The target is a GNAT family acetyltransferase from Pseudoalteromonas, or possibly one domain of it. The site was a helical surface with neighbouring strands and loops, and the binder was a 116-residue nanobody. Every structure and binding outcome here was computed, and none was measured.

Target sequence: MNVERLEQIAIPLANKFYQAHNVRGRANKQDEVWVVKNPSIIAACRIQNRVDALFLSTLYVDEKWRGKGIAKQIILAALSQHTQPVFTFAYAHLEAFYQAIHFRCVDTLPEELAYMFKAYRQQGRDIIAMKYQA

Starting nanobody: EVKLVESGGGLVQPGGSLRLSCAASGSLDDILSTGWYRQTPGKQRDLVADISIIGTTKYGDSVKGRFTISRDNTKNTVYLQMNSLKPEDTAVYYCYGRFLGGIHYWGQGTQVTVSS

Folding the sequences together gives this model.
Amino acid sequence: MNVERLEQIAIPLANKFYQAHNVRGRANKQDEVWVVKNPSIIAACRIQNRVDALFLSTLYVDEKWRGKGIAKQIILAALSQHTQPVFTFAYAHLEAFYQAIHFRCVDTLPEELAYMFKAYRQQGRDIIAMKYQA
Amino acid sequence: EVKLVESGGGLVQPGGSLRLSCAASGSLDDILSTGWYRQTPGKQRDLVADISIIGTTKYGDSVKGRFTISRDNTKNTVYLQMNSLKPEDTAVYYCYGRFLGGIHYWGQGTQVTVSS
Repeated sequence: MNVERLEQIAIPLANKFYQAHNVRGRANKQDEVWVVKNPSIIAACRIQNRVDALFLSTLYVDEKWRGKGIAKQIILAALSQHTQPVFTFAYAHLEAFYQAIHFRCVDTLPEELAYMFKAYRQQGRDIIAMKYQA
Repeated sequence: EVKLVESGGGLVQPGGSLRLSCAASGSLDDILSTGWYRQTPGKQRDLVADISIIGTTKYGDSVKGRFTISRDNTKNTVYLQMNSLKPEDTAVYYCYGRFLGGIHYWGQGTQVTVSS
């Protein structure tokens, strides 16, 4: 089992994984994309750089590989590369998972993320804003 | 719950080499990076080298090209190979571990003395 950051040219492989699993989000060329392979991609997430904050999104673990700590492993690898705060919009049912890895619910977001959060909530997504402070 | 134990320090002549080891034990599931810092009397601790859980390395400017950090995952041990040592490298070297949630652990330190 191998956790790695994809090179820019390989990002389409993560998007193929997302498409195969009916995940709505897609990585673009500016995103920091992390994957777990065994031997093909079984989990992915992305980090986007937003002015004064990092944003973690599009975390997905293949159903066959769930319950094995893979989501935590991919997040730890990504966090190991940064000392800045990391935000995420967690689905409400995942709050306890993110709290266990030291994300906390927040009421205040950096301006760009606040606009995104409002937009996603208006689309009916059941999400909460959470922050990891290194 | 986490212990970091340094070894390999000592007295060496200028131009010589030393290899420091940092053995980690305890609950390591949440580790993000391991490294060394050094401190001379009256000064702040300086980063010497750091290695992340995925193998990304970082070095202080004064040691680039002379020092190499590496990791043996089978032994949970991180090494600092110090070549071309100078009197300015004389310091106490501390092993350091950075963990999830901003938790930090330090070893007790090992003295490195570079002197004729």

Numbering runs sequentially along each chain and follows no antibody scheme. All substitutions were in the binder. In the starting model, its CDR1 residue Asp30 formed a salt bridge with target Lys72, while Leu32 and the CDR2 residue Ile53 lay against target Leu76 and Ser80. The rest of the CDR2 contact centred on target Gln81, and CDR3 reached toward target Tyr132.

The first round combined Ser52→Gly and Thr56→Gly in CDR2 with Leu100→Ala in CDR3, which was predicted to weaken binding greatly. Ser52 and Thr56 had both hydrogen-bonded to target Gln81, and Leu100 had nestled among target Leu76, Ile101, His102 and Tyr132. The variant could not be placed reliably. Losing polar and hydrophobic contacts together may have been too much, and the starting sequence remained the working design.

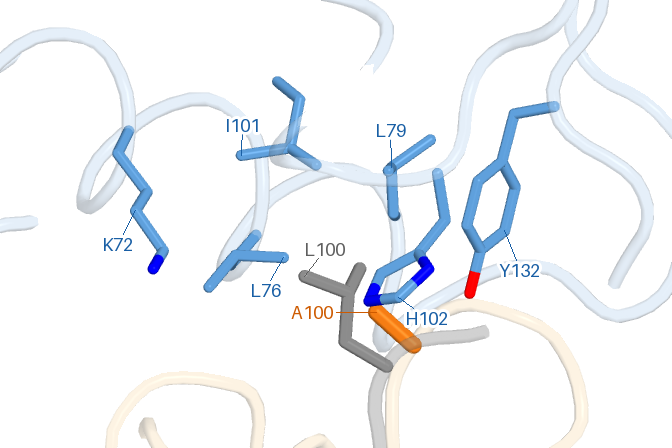
Leu100→Ala near target Leu76, Ile101, His102 and Tyr132, with the old side chain gray, the new one orange and target residues blue. Throughout, dashed lines are the polar contacts of just the one model drawn; some don't hold up in repeat predictions, and the text doesn't count them.

Round two paired Asp29→Ile in CDR1 with Arg98→His in CDR3, and the computed effect on binding was strongly unfavorable. Asp29 had only grazed target Leu76, whereas Arg98 had hydrogen-bonded to the backbone of target Ser80. No dependable complex emerged. Histidine's shorter reach was the likelier cause, although it was not tested alone.

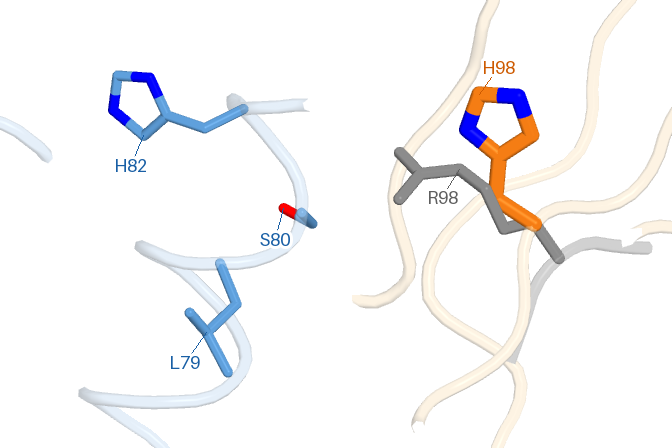
Arg98→His beside target Leu79, Ser80 and His82.

Round three made Ile53→Phe in CDR2 and Gly102→Pro in CDR3, and the predicted verdict was an improved binder. Phe53 kept the contacts with target Leu76 and Ser80 and added Ala77, suggesting that a broad ring suited this helix face. Binder Pro102 only brushed target His102, where glycine had brushed Tyr132 and Ala134, but it may have stiffened the loop. The gain came even though binder Ser52 and Ile54 lost their hold on target Gln81. Both substitutions entered the working design.

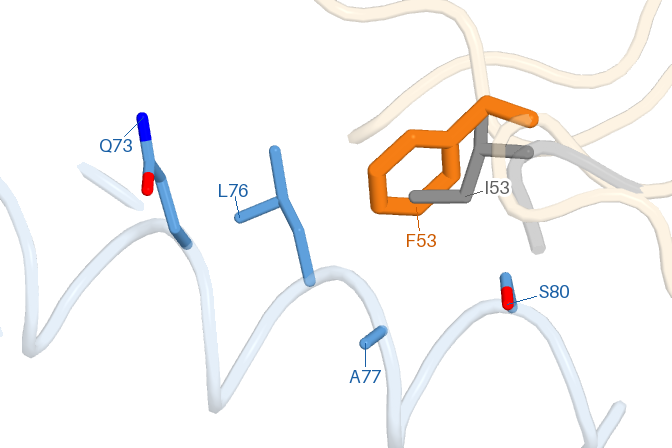
Ile53→Phe beside target Gln73, Leu76, Ala77 and Ser80.

In round four the binder was altered by Leu32→Ser and Leu100→Ile, and its modelled grip loosened sharply. Both leucines had touched target Leu76, and the variant had no trustworthy pose. Serine offers little hydrophobic surface and isoleucine branches closer to the backbone, so either could have spoiled the fit.

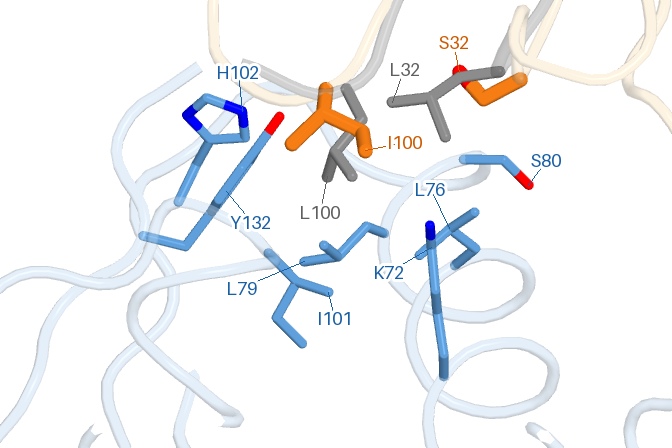
Leu32→Ser and Leu100→Ile overlaid on the earlier pose, near target Leu76, Ser80 and Tyr132.

The round five variant, Phe53→Thr with Arg98→Tyr, was expected to lose much of its affinity. Phe53 had covered target Leu76, Ala77 and Ser80, and Arg98 by now bonded to the backbones of both target Ser80 and His82. No convincing arrangement was found. Threonine covers less helix, and tyrosine probably could not imitate arginine's flexible hydrogen-bond donor.

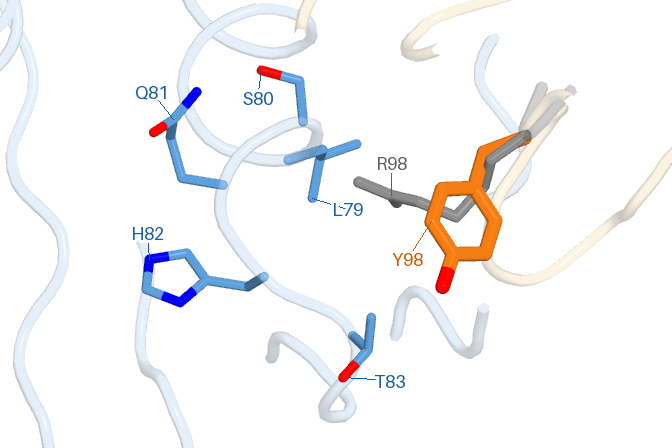
Arg98→Tyr overlaid on the earlier pose, near target Ser80, His82 and Thr83.

Round six tried Leu100→Tyr and Gly101→Thr, which were predicted to bind far worse than the working design. Binder Gly101 had made a backbone hydrogen bond to target Tyr132, next to the patch occupied by Leu100. The variant's position was uncertain, perhaps because a large ring and a branched neighbour crowded this part of CDR3.

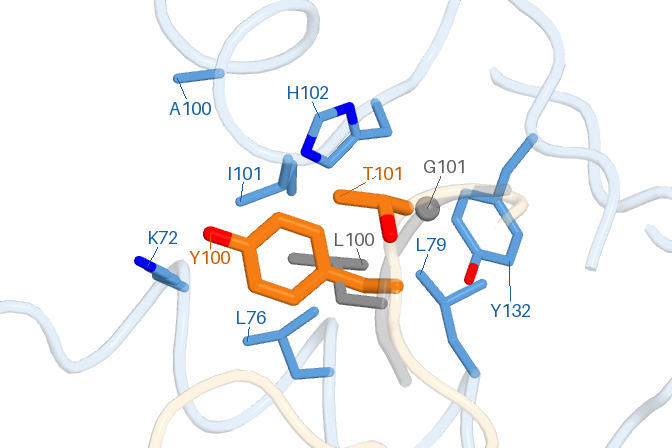
Leu100→Tyr and Gly101→Thr near target Leu76, Ile101, His102 and Tyr132.

In round seven, Arg98→Gln with Leu100→Ser was predicted to weaken binding severely. Glutamine is shorter than the arginine that had reached the target backbone, and serine put a hydroxyl where leucine had met a largely nonpolar patch. Either could explain why the complex was not modelled with confidence.

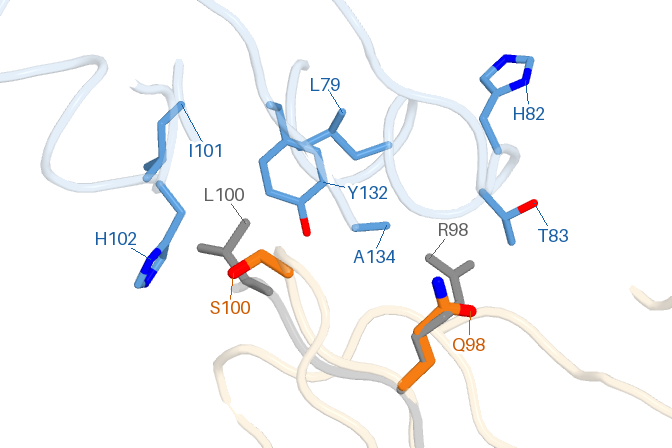
Arg98→Gln and Leu100→Ser overlaid on the earlier pose, near target His82, Ile101 and Tyr132.

Round eight brought Gly101→Ser and His104→Trp into CDR3, with a favorable computed effect on binding. Binder Ser101 rested against target His102, and the backbone bond to target Tyr132 passed from binder position 101 to Leu100. Trp104 lay against target Thr83, whereas histidine had only skimmed Ala134. Binder Arg98 also gained contact with target Thr83, and Pro102 with target Ala134. The loop appeared to seat more fully, and both substitutions were carried forward without their shares being separated.

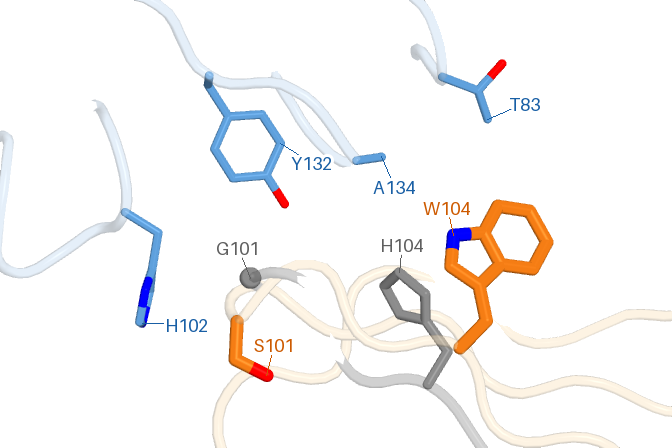
Gly101→Ser and His104→Trp near target Thr83, His102, Tyr132 and Ala134.

Round nine combined Leu32→Val, Ile54→Thr and Ser101→Asp, and the predicted verdict was a badly impaired binder. Leu32 had been touching target Leu76, Leu79 and Ser80, Ile54 target Trp34 and Ala77, and Ser101 target His102. No reliable pose remained. Trimming hydrophobic side chains and introducing a charge at the interface were both plausible causes.

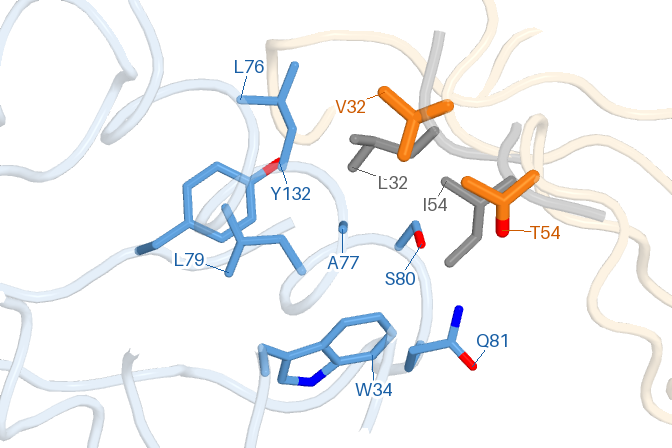
Leu32→Val and Ile54→Thr overlaid on the earlier pose, near target Trp34, Leu76, Ala77 and Ser80.

In round ten the binder received Asp29→Glu in CDR1 and Thr57→Ile in CDR2, and its modelled grip stayed about as it was. Neither position made lasting contact with the target before or after, which probably explained the indifference. The working design stood.

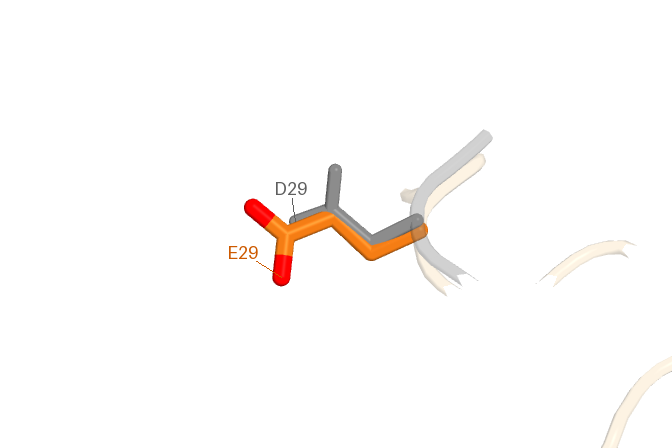
Asp29→Glu, with no target residue close enough to draw.

The round eleven variant, Ile54→Val with Thr57→Ile, was expected to keep roughly the same affinity. Valine met target Trp34 and Ala77 just as isoleucine had, and binder position 57 again stayed clear. A slightly smaller hydrophobic side chain seemed sufficient, but neither substitution was adopted.

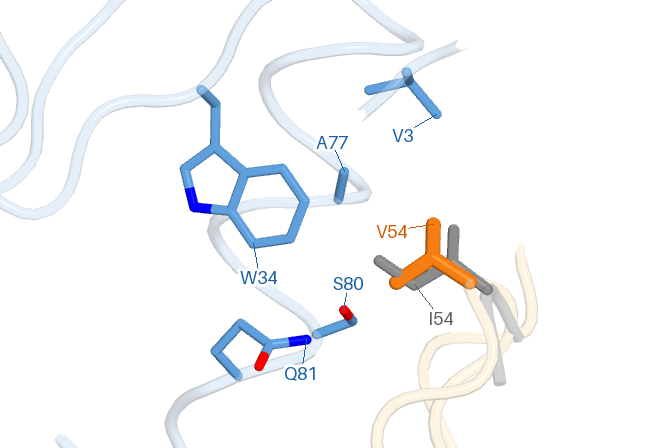
Ile54→Val near target Val3, Trp34, Ala77 and Gln81.

Round twelve made Ser33→Asn in CDR1, Thr56→Gly and Leu100→Ala, and the variant was predicted to bind about as well as the working design. Gly56 gave up target Gln81. Ala100 kept target Leu76 and the backbone bond to Tyr132 but lost the packing against Ile101, His102 and Tyr132. Binder Arg98 lost its bond to target Ser80 and its contact with Thr83, while Asn33, unlike the serine, touched target Ser80 and bonded to its backbone.

That new bond may have offset the losses. The same Gly56 and Ala100 had appeared in round one, so their cost apparently depended on context: here Ser52 was retained and the earlier gains were in place. The variant was not carried forward.

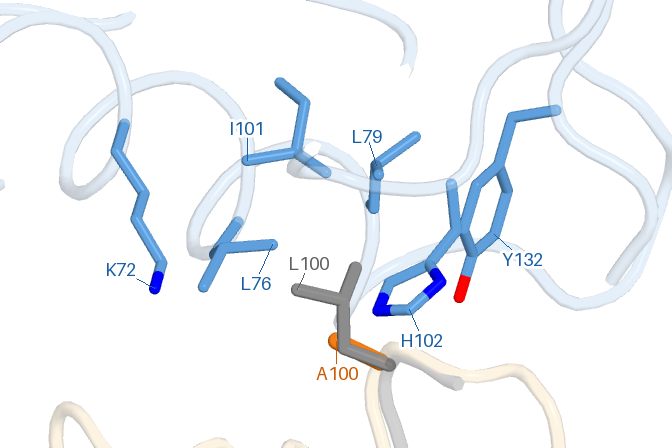
Leu100→Ala near target Leu76, Ile101, His102 and Tyr132.

In round thirteen, Ser52→Tyr, Phe99→Leu and Leu100→Ile were together predicted to weaken binding greatly. Ser52 had been only lightly in touch with target Ser80 and Gln81, and Phe99 with target Tyr132. The variant could not be positioned with confidence. Tyrosine may have been too bulky at 52, and the recurrence of Ile100 from round four cast suspicion on its shape without proving it responsible.

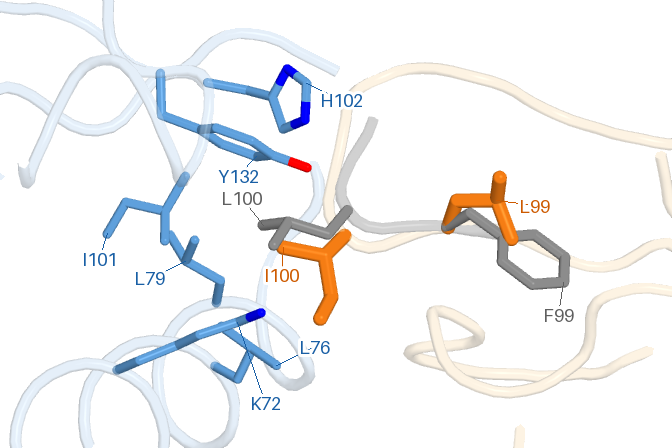
Phe99→Leu and Leu100→Ile overlaid on the earlier pose, near target Leu76, His102 and Tyr132.

Round fourteen introduced Leu28→Met and Asp29→Glu in CDR1 with Thr56→Tyr in CDR2, and the computed effect on binding was favorable. Neither CDR1 position engaged the target consistently. Tyr56 traded threonine's hydrogen bond to target Gln81 for one to the backbone of target Arg5, and lay against Arg5, Trp34 and Gln81. Binder Lys58 also came into contact with target Gln81. The tyrosine's reach onto the target's strands was the likeliest source of the gain, and all three substitutions joined the working design.

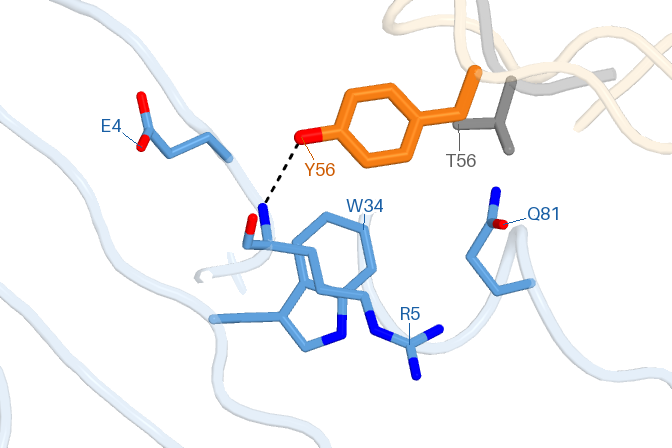
Thr56→Tyr near target Glu4, Arg5, Trp34 and Gln81.

Round fifteen paired Leu32→Phe with Tyr56→Phe, and the predicted verdict was a severely impaired binder. No dependable complex was obtained. Phe56 lacked the hydroxyl that presumably bonded to target Arg5, but earlier designs had docked without that bond. A ring too large for Leu32's place against target Leu76 and Ser80 may therefore have mattered as well.

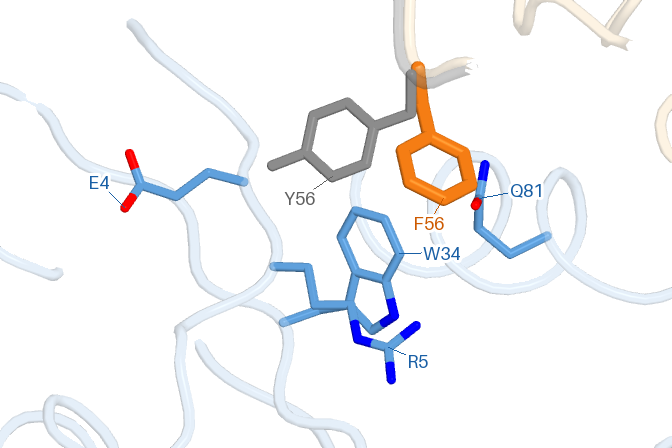
Tyr56→Phe overlaid on the earlier pose, near target Arg5, Trp34 and Gln81.

In round sixteen the binder was altered by Phe53→Ile and Tyr56→Thr, restoring the starting residues, and its modelled grip loosened. Ile53 only grazed target Leu76 and Ser80. Thr56 touched target Gln81 but reached neither Arg5 nor Trp34, and binder Lys58 lost Gln81. Binder Ser52 regained its bond to target Gln81, Asp30 met target Leu76 and Pro102 met target Gln133, but these evidently did not make up for the aromatic pair.

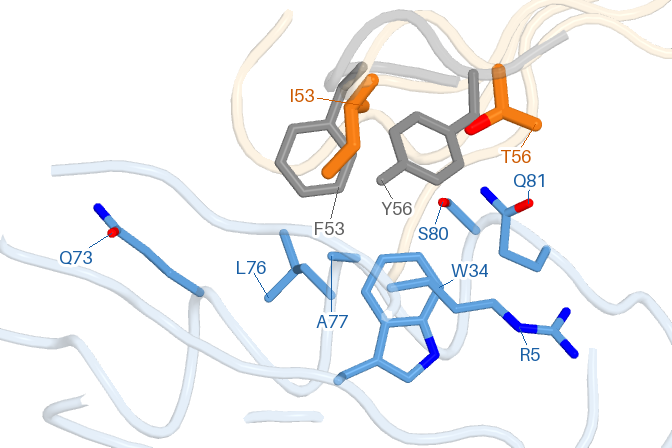
Phe53→Ile and Tyr56→Thr near target Arg5, Trp34, Leu76, Ala77 and Gln81.

The round seventeen variant, Tyr56→Arg with Arg98→Val, was expected to lose much of its affinity. Arg56 would have brought a positive charge near target Arg5, and valine's side chain could not supply the bonds that Arg98 had made to the backbones of target Ser80 and His82. Either may account for the lack of a credible pose.

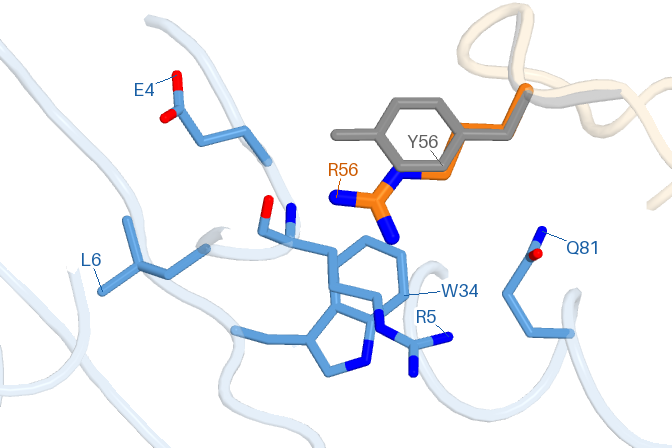
Tyr56→Arg overlaid on the earlier pose, near target Glu4, Arg5, Trp34 and Gln81.

The best design was the one from round fourteen, carrying Leu28→Met, Asp29→Glu, Ile53→Phe, Thr56→Tyr, Gly101→Ser, Gly102→Pro and His104→Trp. Its interface was modelled with confidence, and it was predicted to bind far better than the start.

Final nanobody: EVKLVESGGGLVQPGGSLRLSCAASGSMEDILSTGWYRQTPGKQRDLVADISFIGYTKYGDSVKGRFTISRDNTKNTVYLQMNSLKPEDTAVYYCYGRFLSPIWYWGQGTQVTVSS

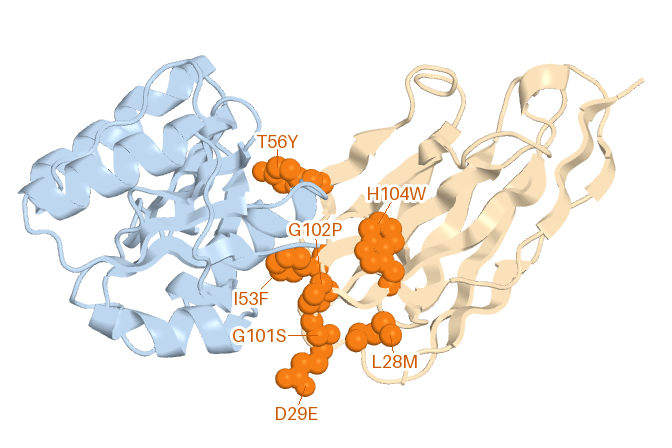
The whole final complex, with the target pale blue, the binder pale orange and side chains that differ from the start as orange spheres.

For this target, the predictions favored hydrophobic cover of the helix face at Leu76, Ala77 and Ser80, supplied by binder Leu32 and Phe53, with isoleucine or valine at binder position 54 against target Trp34. Polar contacts framed that core: binder Asp30 paired with target Lys72, Tyr56 reached the target Arg5 backbone, and Lys58 bonded to the target Gln81 backbone. In CDR3 they favored Arg98 for the backbones of target Ser80 and His82, Leu100 for the patch around target Ile101 and Tyr132, and Ser101, Pro102 and Trp104 along target His102, Ala134 and Thr83. Binder positions 29 and 57 appeared tolerant.

The predictions argued against replacing binder Leu32 or Arg98, giving up the aromatic pair at 53 and 56, or putting isoleucine, tyrosine or serine at 100, where alanine was tolerated in one setting. Every substitution was tried alongside others, so these preferences were firmer for the combinations than for any single residue.